The binder, an antibody Fv, covers a mostly helical surface of an SCP-2 sterol transfer family protein from Candidatus Hydrogenedentes. The site takes in a little strand and loop as well, and mixes exposed hydrophobic side chains with polar and charged ones.

Target: MSEVKAFFDGLAGRVNADKIAGMNAVFQFNLDDEVFVVAIADNAVQVSEGAVEKPSIQLTMTSADFLDLVSGKLNGQTAFLTGKLKVKGDMTLALKLQSVFNIGG

Starting binder: VH: QVQLVQSGAEVKKPGASVKVSCKASGYTFTDYLMHWVRQAPGQGLEWVGWINPKNGETFYAQKFRGRVTMTRDTSISTAYMELSRLRSDDTAVYYCARPLHPYMALFLAYWGRGTLVTVSS VL: QAVLTQPPSVSGAPGQRVTISCTGSSSNLGAGGLVHWYQQLPGTAPKLLIYGNNIRPSGVPDRFSGSKSGTSASLAITGLQAEDEADYYCQSEGNDGWAVVFGGGTQLTVL

Predicted starting complex, target first:
């Protein structure tokens, strides 16, 4: 099991319920050869593997950089400015990543 | 040539409301958050909140919740900030400001020239 | 909740180096939060001077530099010039990642 897969397998238990209240969004994480999708709806979090057709937001980075990001070794804004993180989709959801998933810093 | 052009100075009495406008040009209005920041005479900068012009979502500083409303009209690329139940300590220059980048939305690269709102009896 | 503390004033002579400090807490700057700096000349809107701790926007001279360590950040100005006389603000994000927090500002006087 990759370290990235282990992170996503435990994600539902780590998400702050207050921060997802009323959220209806699909986050796609493209991490090297692995793709994880986090769907948030009805105050619940569902994690799956494999790309979806129309995610609300996509994040693309290497698995190593992603692990540095979620551990706090890499700041999310710095990752974006240096090209280590690519983002496409809803800009307000990009802000919410930090509080919802403990990403960016 | 990003420009943020704000409405003119306002003089209000305590208890009234004021609505300040900020017309954006030189970029796609709906691609960036719009922030509002105020500065009382001789004082520092105080963040008021932001609006997402694409969908109207807002987030306000705790101090202003219940008194501030931010709106926008995407057909004329204009953001608005309305502050109600004005007090004399609401006297300030009110700035609109845009982030440098859509996804780096919490630091402000482009600023309007400010709108002075004076609240006096 | 989040507070950024700056000295109210600093001064320096032309050609000298000055630094302006910005102190936060373990929950914001100590938790990897970024610091940005603004220059406000008298009678004007603030201008973004440094972002991402140490990155200069295009048009900002290299005598302005930023750094961050632990719960503190610093703006350094070398080769001080009369036109550098202004107010300087540090800024970070709030603990939730959605808010903006400004320091109290520092008035720089060039003697």
């Amino acid at each position: 099991m990759s370290e990235v897969k282990a992170f996503f397998d435990g994600l539902a238990g780590r998400v702050n319920a207050d921060k997802i209240a009323g959220m209806n969004a699909v986050f796609q994480f493209n991490l090297d050869d692995e793709v994880f999708v986090v769907a948030i709806a009805d105050n619940a979090v569902q994690v799956s593997e494999g790309a979806v057709e129309k995610p609300s937001i996509q994040l693309t980075m290497t698995s190593a950089d992603f692990l540095d990001l979620v551990s706090g070794k890499l700041n999310g804004q710095t990752a974006f400015l240096t090209g280590k993180l690519k983002v496409k989709g809803d800009m307000t959801l990009a802000l919410k990543l930090q509080s919802v998933f403990n990403i960016g810093g | 040539q990003v420009q943020l052009v704000q409405s003119g100075a306002e003089v209000k009495k305590p208890g009234a409301s004021v609505k300040v406008s900020c017309k954006a040009s030189g970029y796609t209005f709906t691609d960036y958050l719009m922030h509002w920041v105020r500065q009382a005479p001789g004082q520092g900068l105080e963040w008021v909140g932001w609006i997402n012009p694409k969908n109207g979502e807002t987030f306000y500083a705790q101090k202003f919740r219940g008194r501030v409303t931010m709106t926008r009209d995407t057909s004329i690329s204009t953001a608005y900030m309305e502050l109600s139940r004005l007090r004399s300590d609401d006297t300030a220059v009110y700035y609109c400001a845009r982030p440098l980048h859509p996804y780096m939305a919490l630091f402000l690269a482009y600023w309007g020239r400010g709108t002075l709102v004076t609240v006096s009896s | 909740q989040a507070v950024l503390t700056q000295p109210p004033s600093v001064s320096g002579a032309p050609g000298q180096r000055v630094t302006i400090s910005c102190t936060g807490s373990s929950s914001n700057l100590g938790a990897g939060g970024l610091v940005h700096w603004y220059q406000q000349l008298p009678g004007t809107a603030p201008k973004l001077l440094i972002y991402g701790n140490n990155i200069r926007p295009s048009g900002v001279p290299d005598r302005f530099s930023g750094s961050k360590s632990g719960t503190s950040a610093s703006l350094a100005i070398t080769g001080l010039q009369a036109e550098d006389e202004a107010d300087y603000y540090c800024q970070s994000e709030g603990n939730d990642g959605w808010a903006v927090v400004f320091g109290g500002g520092t008035q720089l006087t060039v003697l």

Numbering runs sequentially along each chain and follows no antibody scheme. Every structure and binding outcome here is a computer prediction, with nothing measured. Each design is compared with the parent sequence, meaning the best one up to that point.

## Design 1: heavy-chain Y103→F

The prediction is that heavy-chain Y103→F weakens binding. This CDR-H3 tyrosine lies against target F80, V87, G89 and M91 and hydrogen bonds to the G89 backbone. Phenylalanine keeps the ring but lacks the hydroxyl, so losing that bond is the likely cost, though the variant cannot be placed reliably.

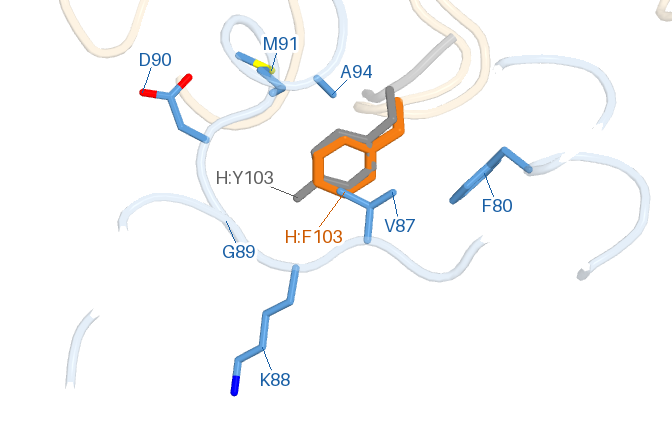
Heavy-chain Y103→F, with the old side chain gray, the new one orange, and target residues including F80, V87, G89 and M91 blue. These views use one predicted model apiece and draw its polar contacts as dashes; the text follows the consensus of the predictions, so the two can differ.

## Design 2: heavy-chain E57→R

Heavy-chain E57→R versus the parent sequence: a large advantage to the parent in predicted binding. The CDR-H2 glutamate contacts target T92 and forms a salt bridge with K96. The variant's geometry is uncertain, but reversing the charge next to that lysine probably turns attraction into repulsion.

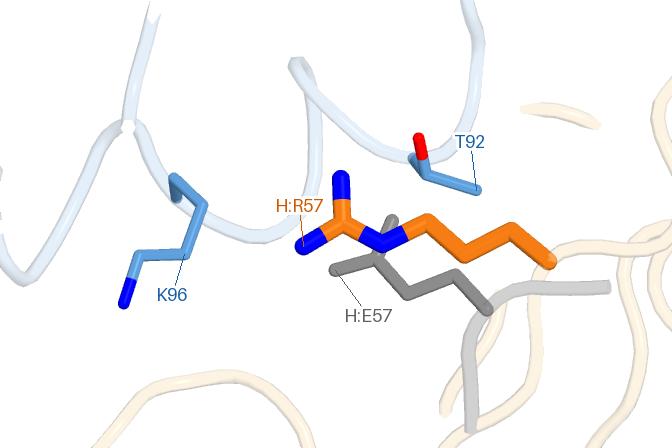
Heavy-chain E57→R beside target T92 and K96.

## Design 3: light-chain I55→F

Light-chain I55→F yields a binder computed to be about equal to the parent sequence. In CDR-L2, isoleucine only grazes target L81, while phenylalanine rests against it. Elsewhere, light-chain W98 gains contact with target K19, and light-chain E93 loses its hydrogen bond to target Q77. These shifts may cancel or simply matter little, and isoleucine stays.

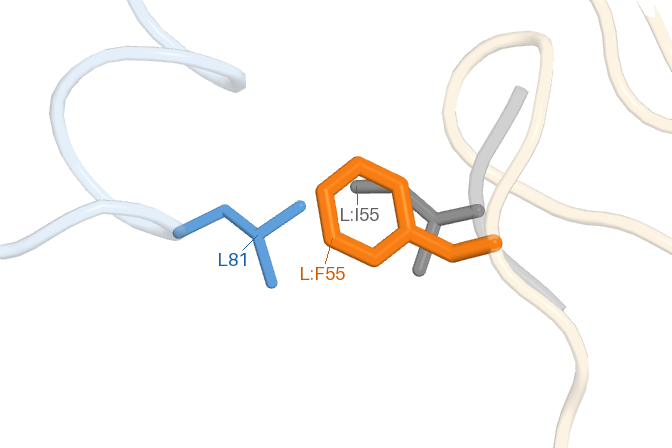
Light-chain I55→F near target L81.

## Design 4: light-chain E93→M

With light-chain E93→M, the modelled interaction is essentially undisturbed. The CDR-L3 glutamate hydrogen bonds to target Q77, whereas methionine just brushes Q77 and Q98. That suggests the bond adds little on balance, perhaps because a carboxylate must shed water to make it. The substitution is not kept.

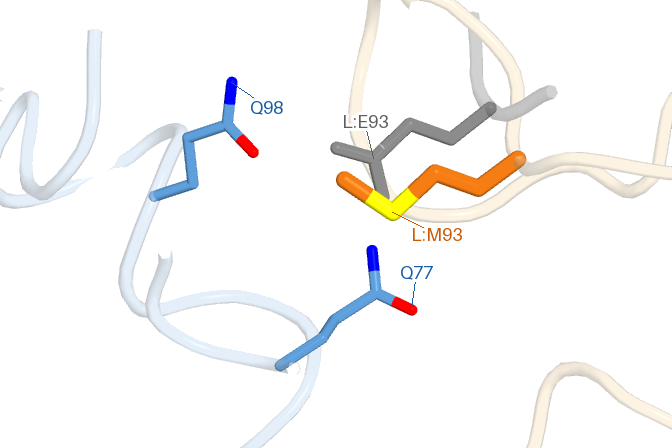
Light-chain E93→M with target Q77 and Q98.

## Design 5: heavy-chain D31→W

Heavy-chain D31→W is expected to weaken binding sharply. This CDR-H1 aspartate makes only marginal contact with target M91, and the variant has no dependable bound structure, so the contacts do not explain so large a loss. The bulky indole or the missing charge might disturb the loop.

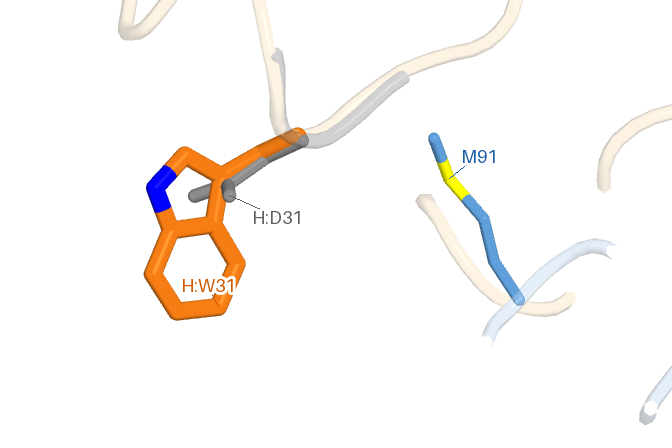
Heavy-chain D31→W near target M91, with the variant laid onto the parent's pose.

## Design 6: heavy-chain L106→E

Set heavy-chain L106→E against the parent sequence, and predicted binding favors the parent by a wide margin. This CDR-H3 leucine makes a hydrophobic contact with target L95. Where glutamate would sit is unclear, but a charge pressed against leucine would presumably lose hydration and get little in return.

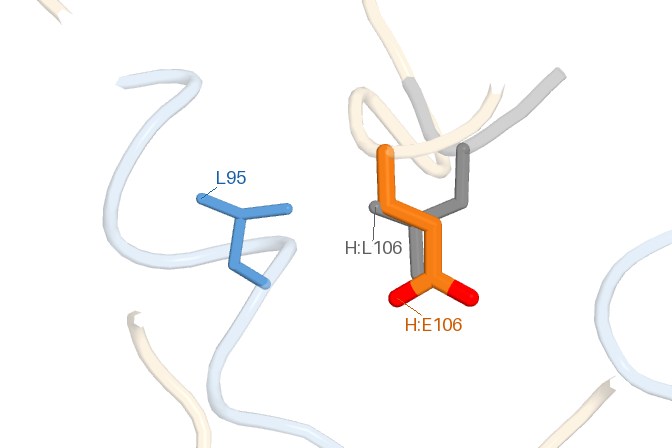
Heavy-chain L106→E next to target L95.

## Design 7: heavy-chain L106→V

Heavy-chain L106→V gives what is predicted to be a looser binder. Valine is still hydrophobic, but it is shorter and branches nearer the backbone, so it may not reach target L95 as leucine does. No trustworthy pose confirms this, though the position seems to need the right shape as well as nonpolar character.

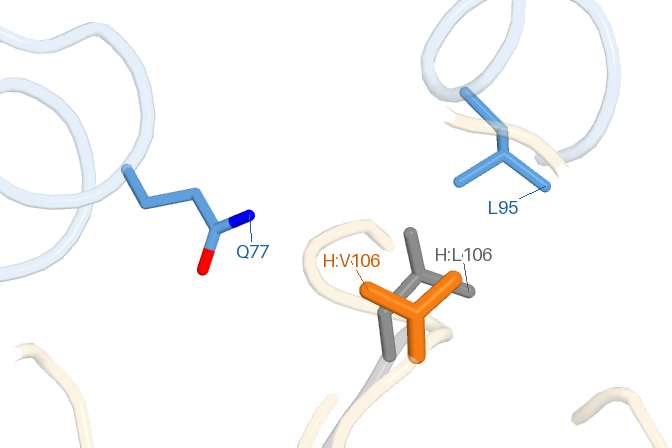
Heavy-chain L106→V with target Q77 and L95.

## Design 8: heavy-chain M104→L

With heavy-chain M104→L, the computed interaction is reinforced. At this CDR-H3 position both side chains meet target Q77, F80 and L81, so new partners do not account for the gain. Leucine may fit that surface more closely, or give up less freedom on binding than flexible methionine. This design becomes the parent sequence.

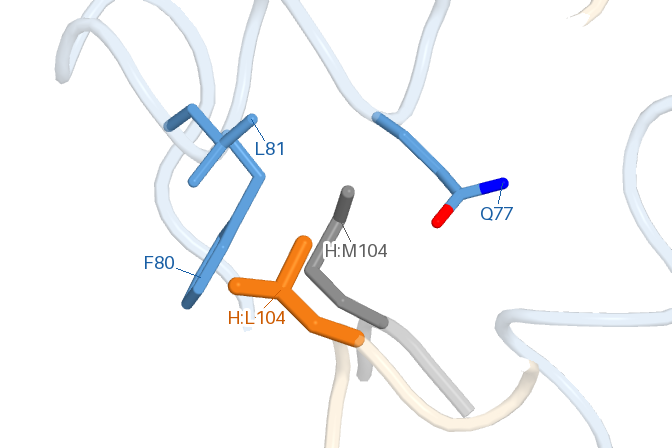
Heavy-chain M104→L among target Q77, F80 and L81.

## Design 9: light-chain W98→L

The expectation is that light-chain W98→L strengthens binding. In the parent, this CDR-L3 tryptophan contacts target K96 and hydrogen bonds to S99. Leucine gives up that bond and settles against target L95 and K96, while the backbone of light-chain N95 gains a hydrogen bond to target Q98. A smaller side chain plausibly lets the loop seat better on the helix. The substitution is carried forward.

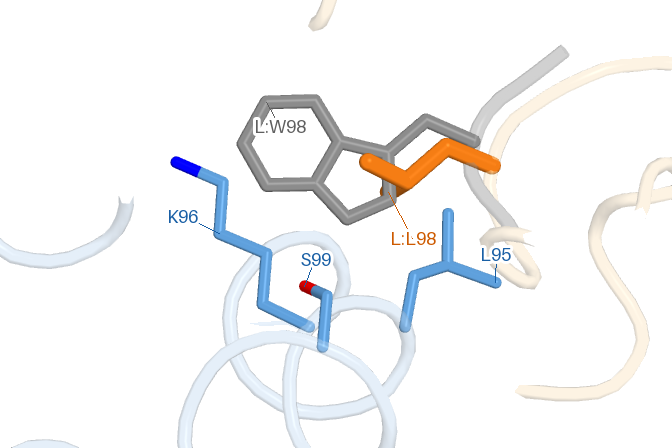
Light-chain W98→L beside target L95, K96 and S99.

## Design 10: heavy-chain Y103→N

Heavy-chain Y103→N versus the parent sequence: the parent is far ahead in modelled binding. Tyrosine here spans target F80, V87, G89, M91 and A94 and bonds to the G89 backbone. Asparagine retains only the F80 and V87 contacts. Together with the phenylalanine result, this suggests that both ring and hydroxyl contribute.

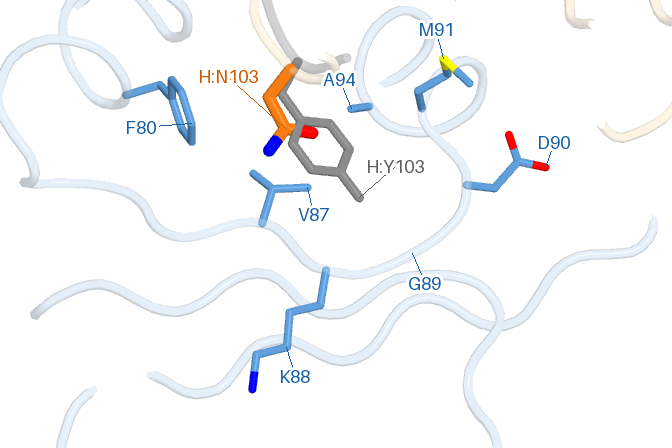
Heavy-chain Y103→N with target F80, V87, G89, M91 and A94.

## Design 11: heavy-chain H101→L

Applied to this binder, heavy-chain H101→L yields much looser predicted binding. The CDR-H3 histidine leans on target F80. Leucine could suit a phenylalanine in principle, so the flat ring or polar nitrogens of histidine may be what matters. Without a reliable model of the variant complex, that remains a guess.

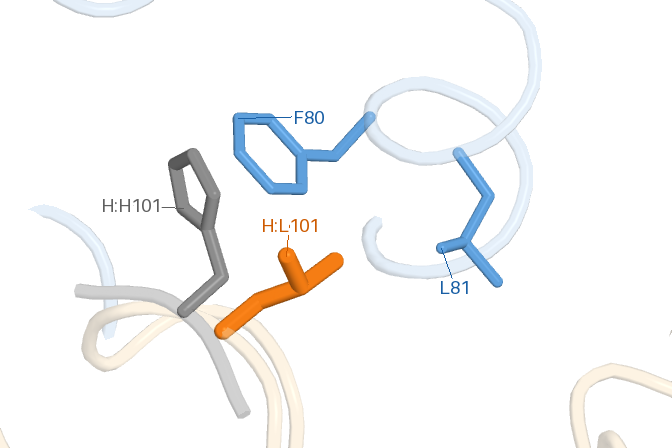
Heavy-chain H101→L near target F80 and L81.

## Design 12: light-chain E93→Q

After light-chain E93→Q, the predicted interaction is about as strong as before. Glutamine drops the charge, keeps the hydrogen bond to target Q77 and also bonds to Q98. Since methionine made little difference either, hydrogen bonding here appears not to be decisive. Glutamate stays.

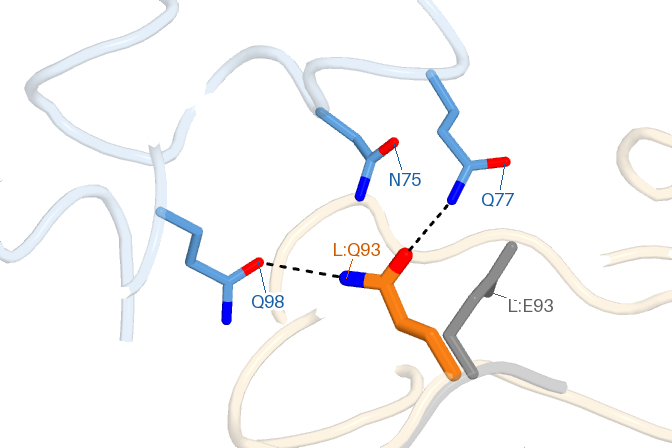
Light-chain E93→Q with target N75, Q77 and Q98.

## Design 13: light-chain L98→Y

Light-chain L98→Y is predicted to weaken binding greatly. Tyrosine touches target L95 and K96 just as leucine does, but heavy-chain A105 loses its contact with target L95. My reading is that the larger ring shifts how the neighboring loops meet this helix.

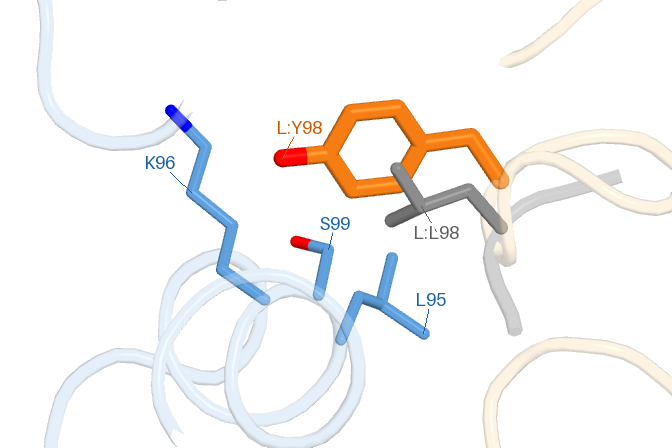
Light-chain L98→Y next to target L95, K96 and S99.

## Design 14: light-chain G32→N

Comparing light-chain G32→N with the parent sequence, the computed binding advantage goes to the variant. The CDR-L1 glycine only skims target N75 and T78. Asparagine hydrogen bonds to the backbone of target G72 and K73 and lies along K73, L74 and N75. Loops often leave backbone groups available, and pairing them with a small amide probably explains the gain. This is now the parent sequence.

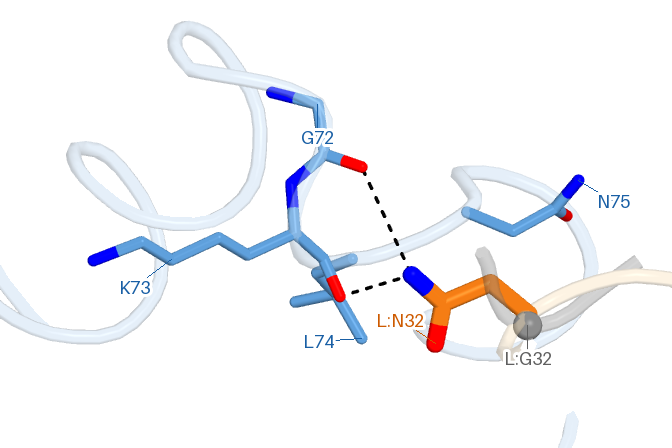
Light-chain G32→N along target G72, K73, L74 and N75.

## Design 15: light-chain L98→W

Light-chain L98→W, a return to the starting residue, yields a binder modelled as looser. Leucine in this parent contacts target L95. Tryptophan reaches target K19, L95 and K96 and hydrogen bonds to S99 and the L95 backbone, but light-chain N32 loses contact with target L74. As with tyrosine, aromatic bulk seems to compromise the fit elsewhere, here despite the added local contacts.

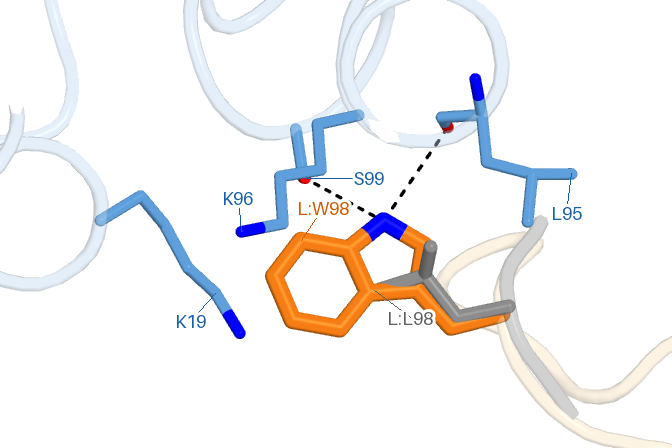
Light-chain L98→W with target K19, L95, K96 and S99.

## Design 16: light-chain N32→E

Due to light-chain N32→E, the predicted interaction is undermined. Glutamate still lies against target L74 and N75 and makes backbone-mediated hydrogen bonds with N75, but the bonds to target G72 and K73 are gone. Its longer side chain cannot donate hydrogen bonds as an amide does, which may be why it suits this loop less well.

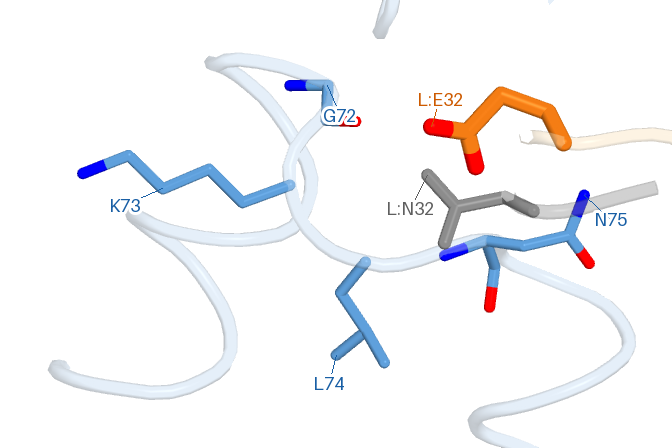
Light-chain N32→E beside target G72, K73, L74 and N75.

## What the predictions favor

The best overall is design 14, which combines heavy-chain M104→L with light-chain W98→L and G32→N. It is predicted to bind far better than the starting binder, and its interface is modelled with confidence.

Final binder: VH: QVQLVQSGAEVKKPGASVKVSCKASGYTFTDYLMHWVRQAPGQGLEWVGWINPKNGETFYAQKFRGRVTMTRDTSISTAYMELSRLRSDDTAVYYCARPLHPYLALFLAYWGRGTLVTVSS VL: QAVLTQPPSVSGAPGQRVTISCTGSSSNLGANGLVHWYQQLPGTAPKLLIYGNNIRPSGVPDRFSGSKSGTSASLAITGLQAEDEADYYCQSEGNDGLAVVFGGGTQLTVL

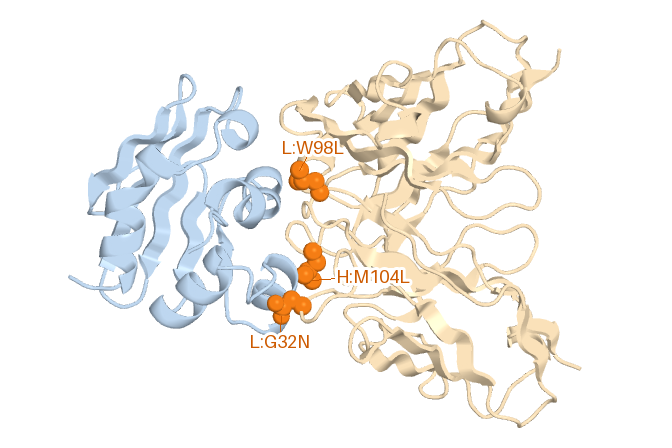
The whole final complex, with the target pale blue, the binder pale orange, and side chains that differ from the start as orange spheres.

The predictions favor a CDR-H3 closely fitted to the target's hydrophobic patch. That means heavy-chain H101 against target F80, leucines at heavy-chain 104 and 106 for target F80, L81 and L95, and heavy-chain Y103 supplying both a ring and a hydrogen bond to the target G89 backbone. Heavy-chain L33, W50 and N52 also meet the target around M91, T92 and L95, though their importance is untested.

Around that core, the preference is for an acid at heavy-chain 57 facing target K96, a small amide at light-chain 32 for the target's loop backbone, and leucine at light-chain 98 beside target L95. Light-chain 55 and 93 tolerate the substitutions tried without benefiting from them.

The predictions argue against a positive charge at heavy-chain 57, tryptophan at heavy-chain 31, leucine at heavy-chain 101, trimming heavy-chain Y103, and a charged or shorter residue at heavy-chain 106. They also disfavor glutamate at light-chain 32 and large aromatics at light-chain 98, even where these make new hydrogen bonds.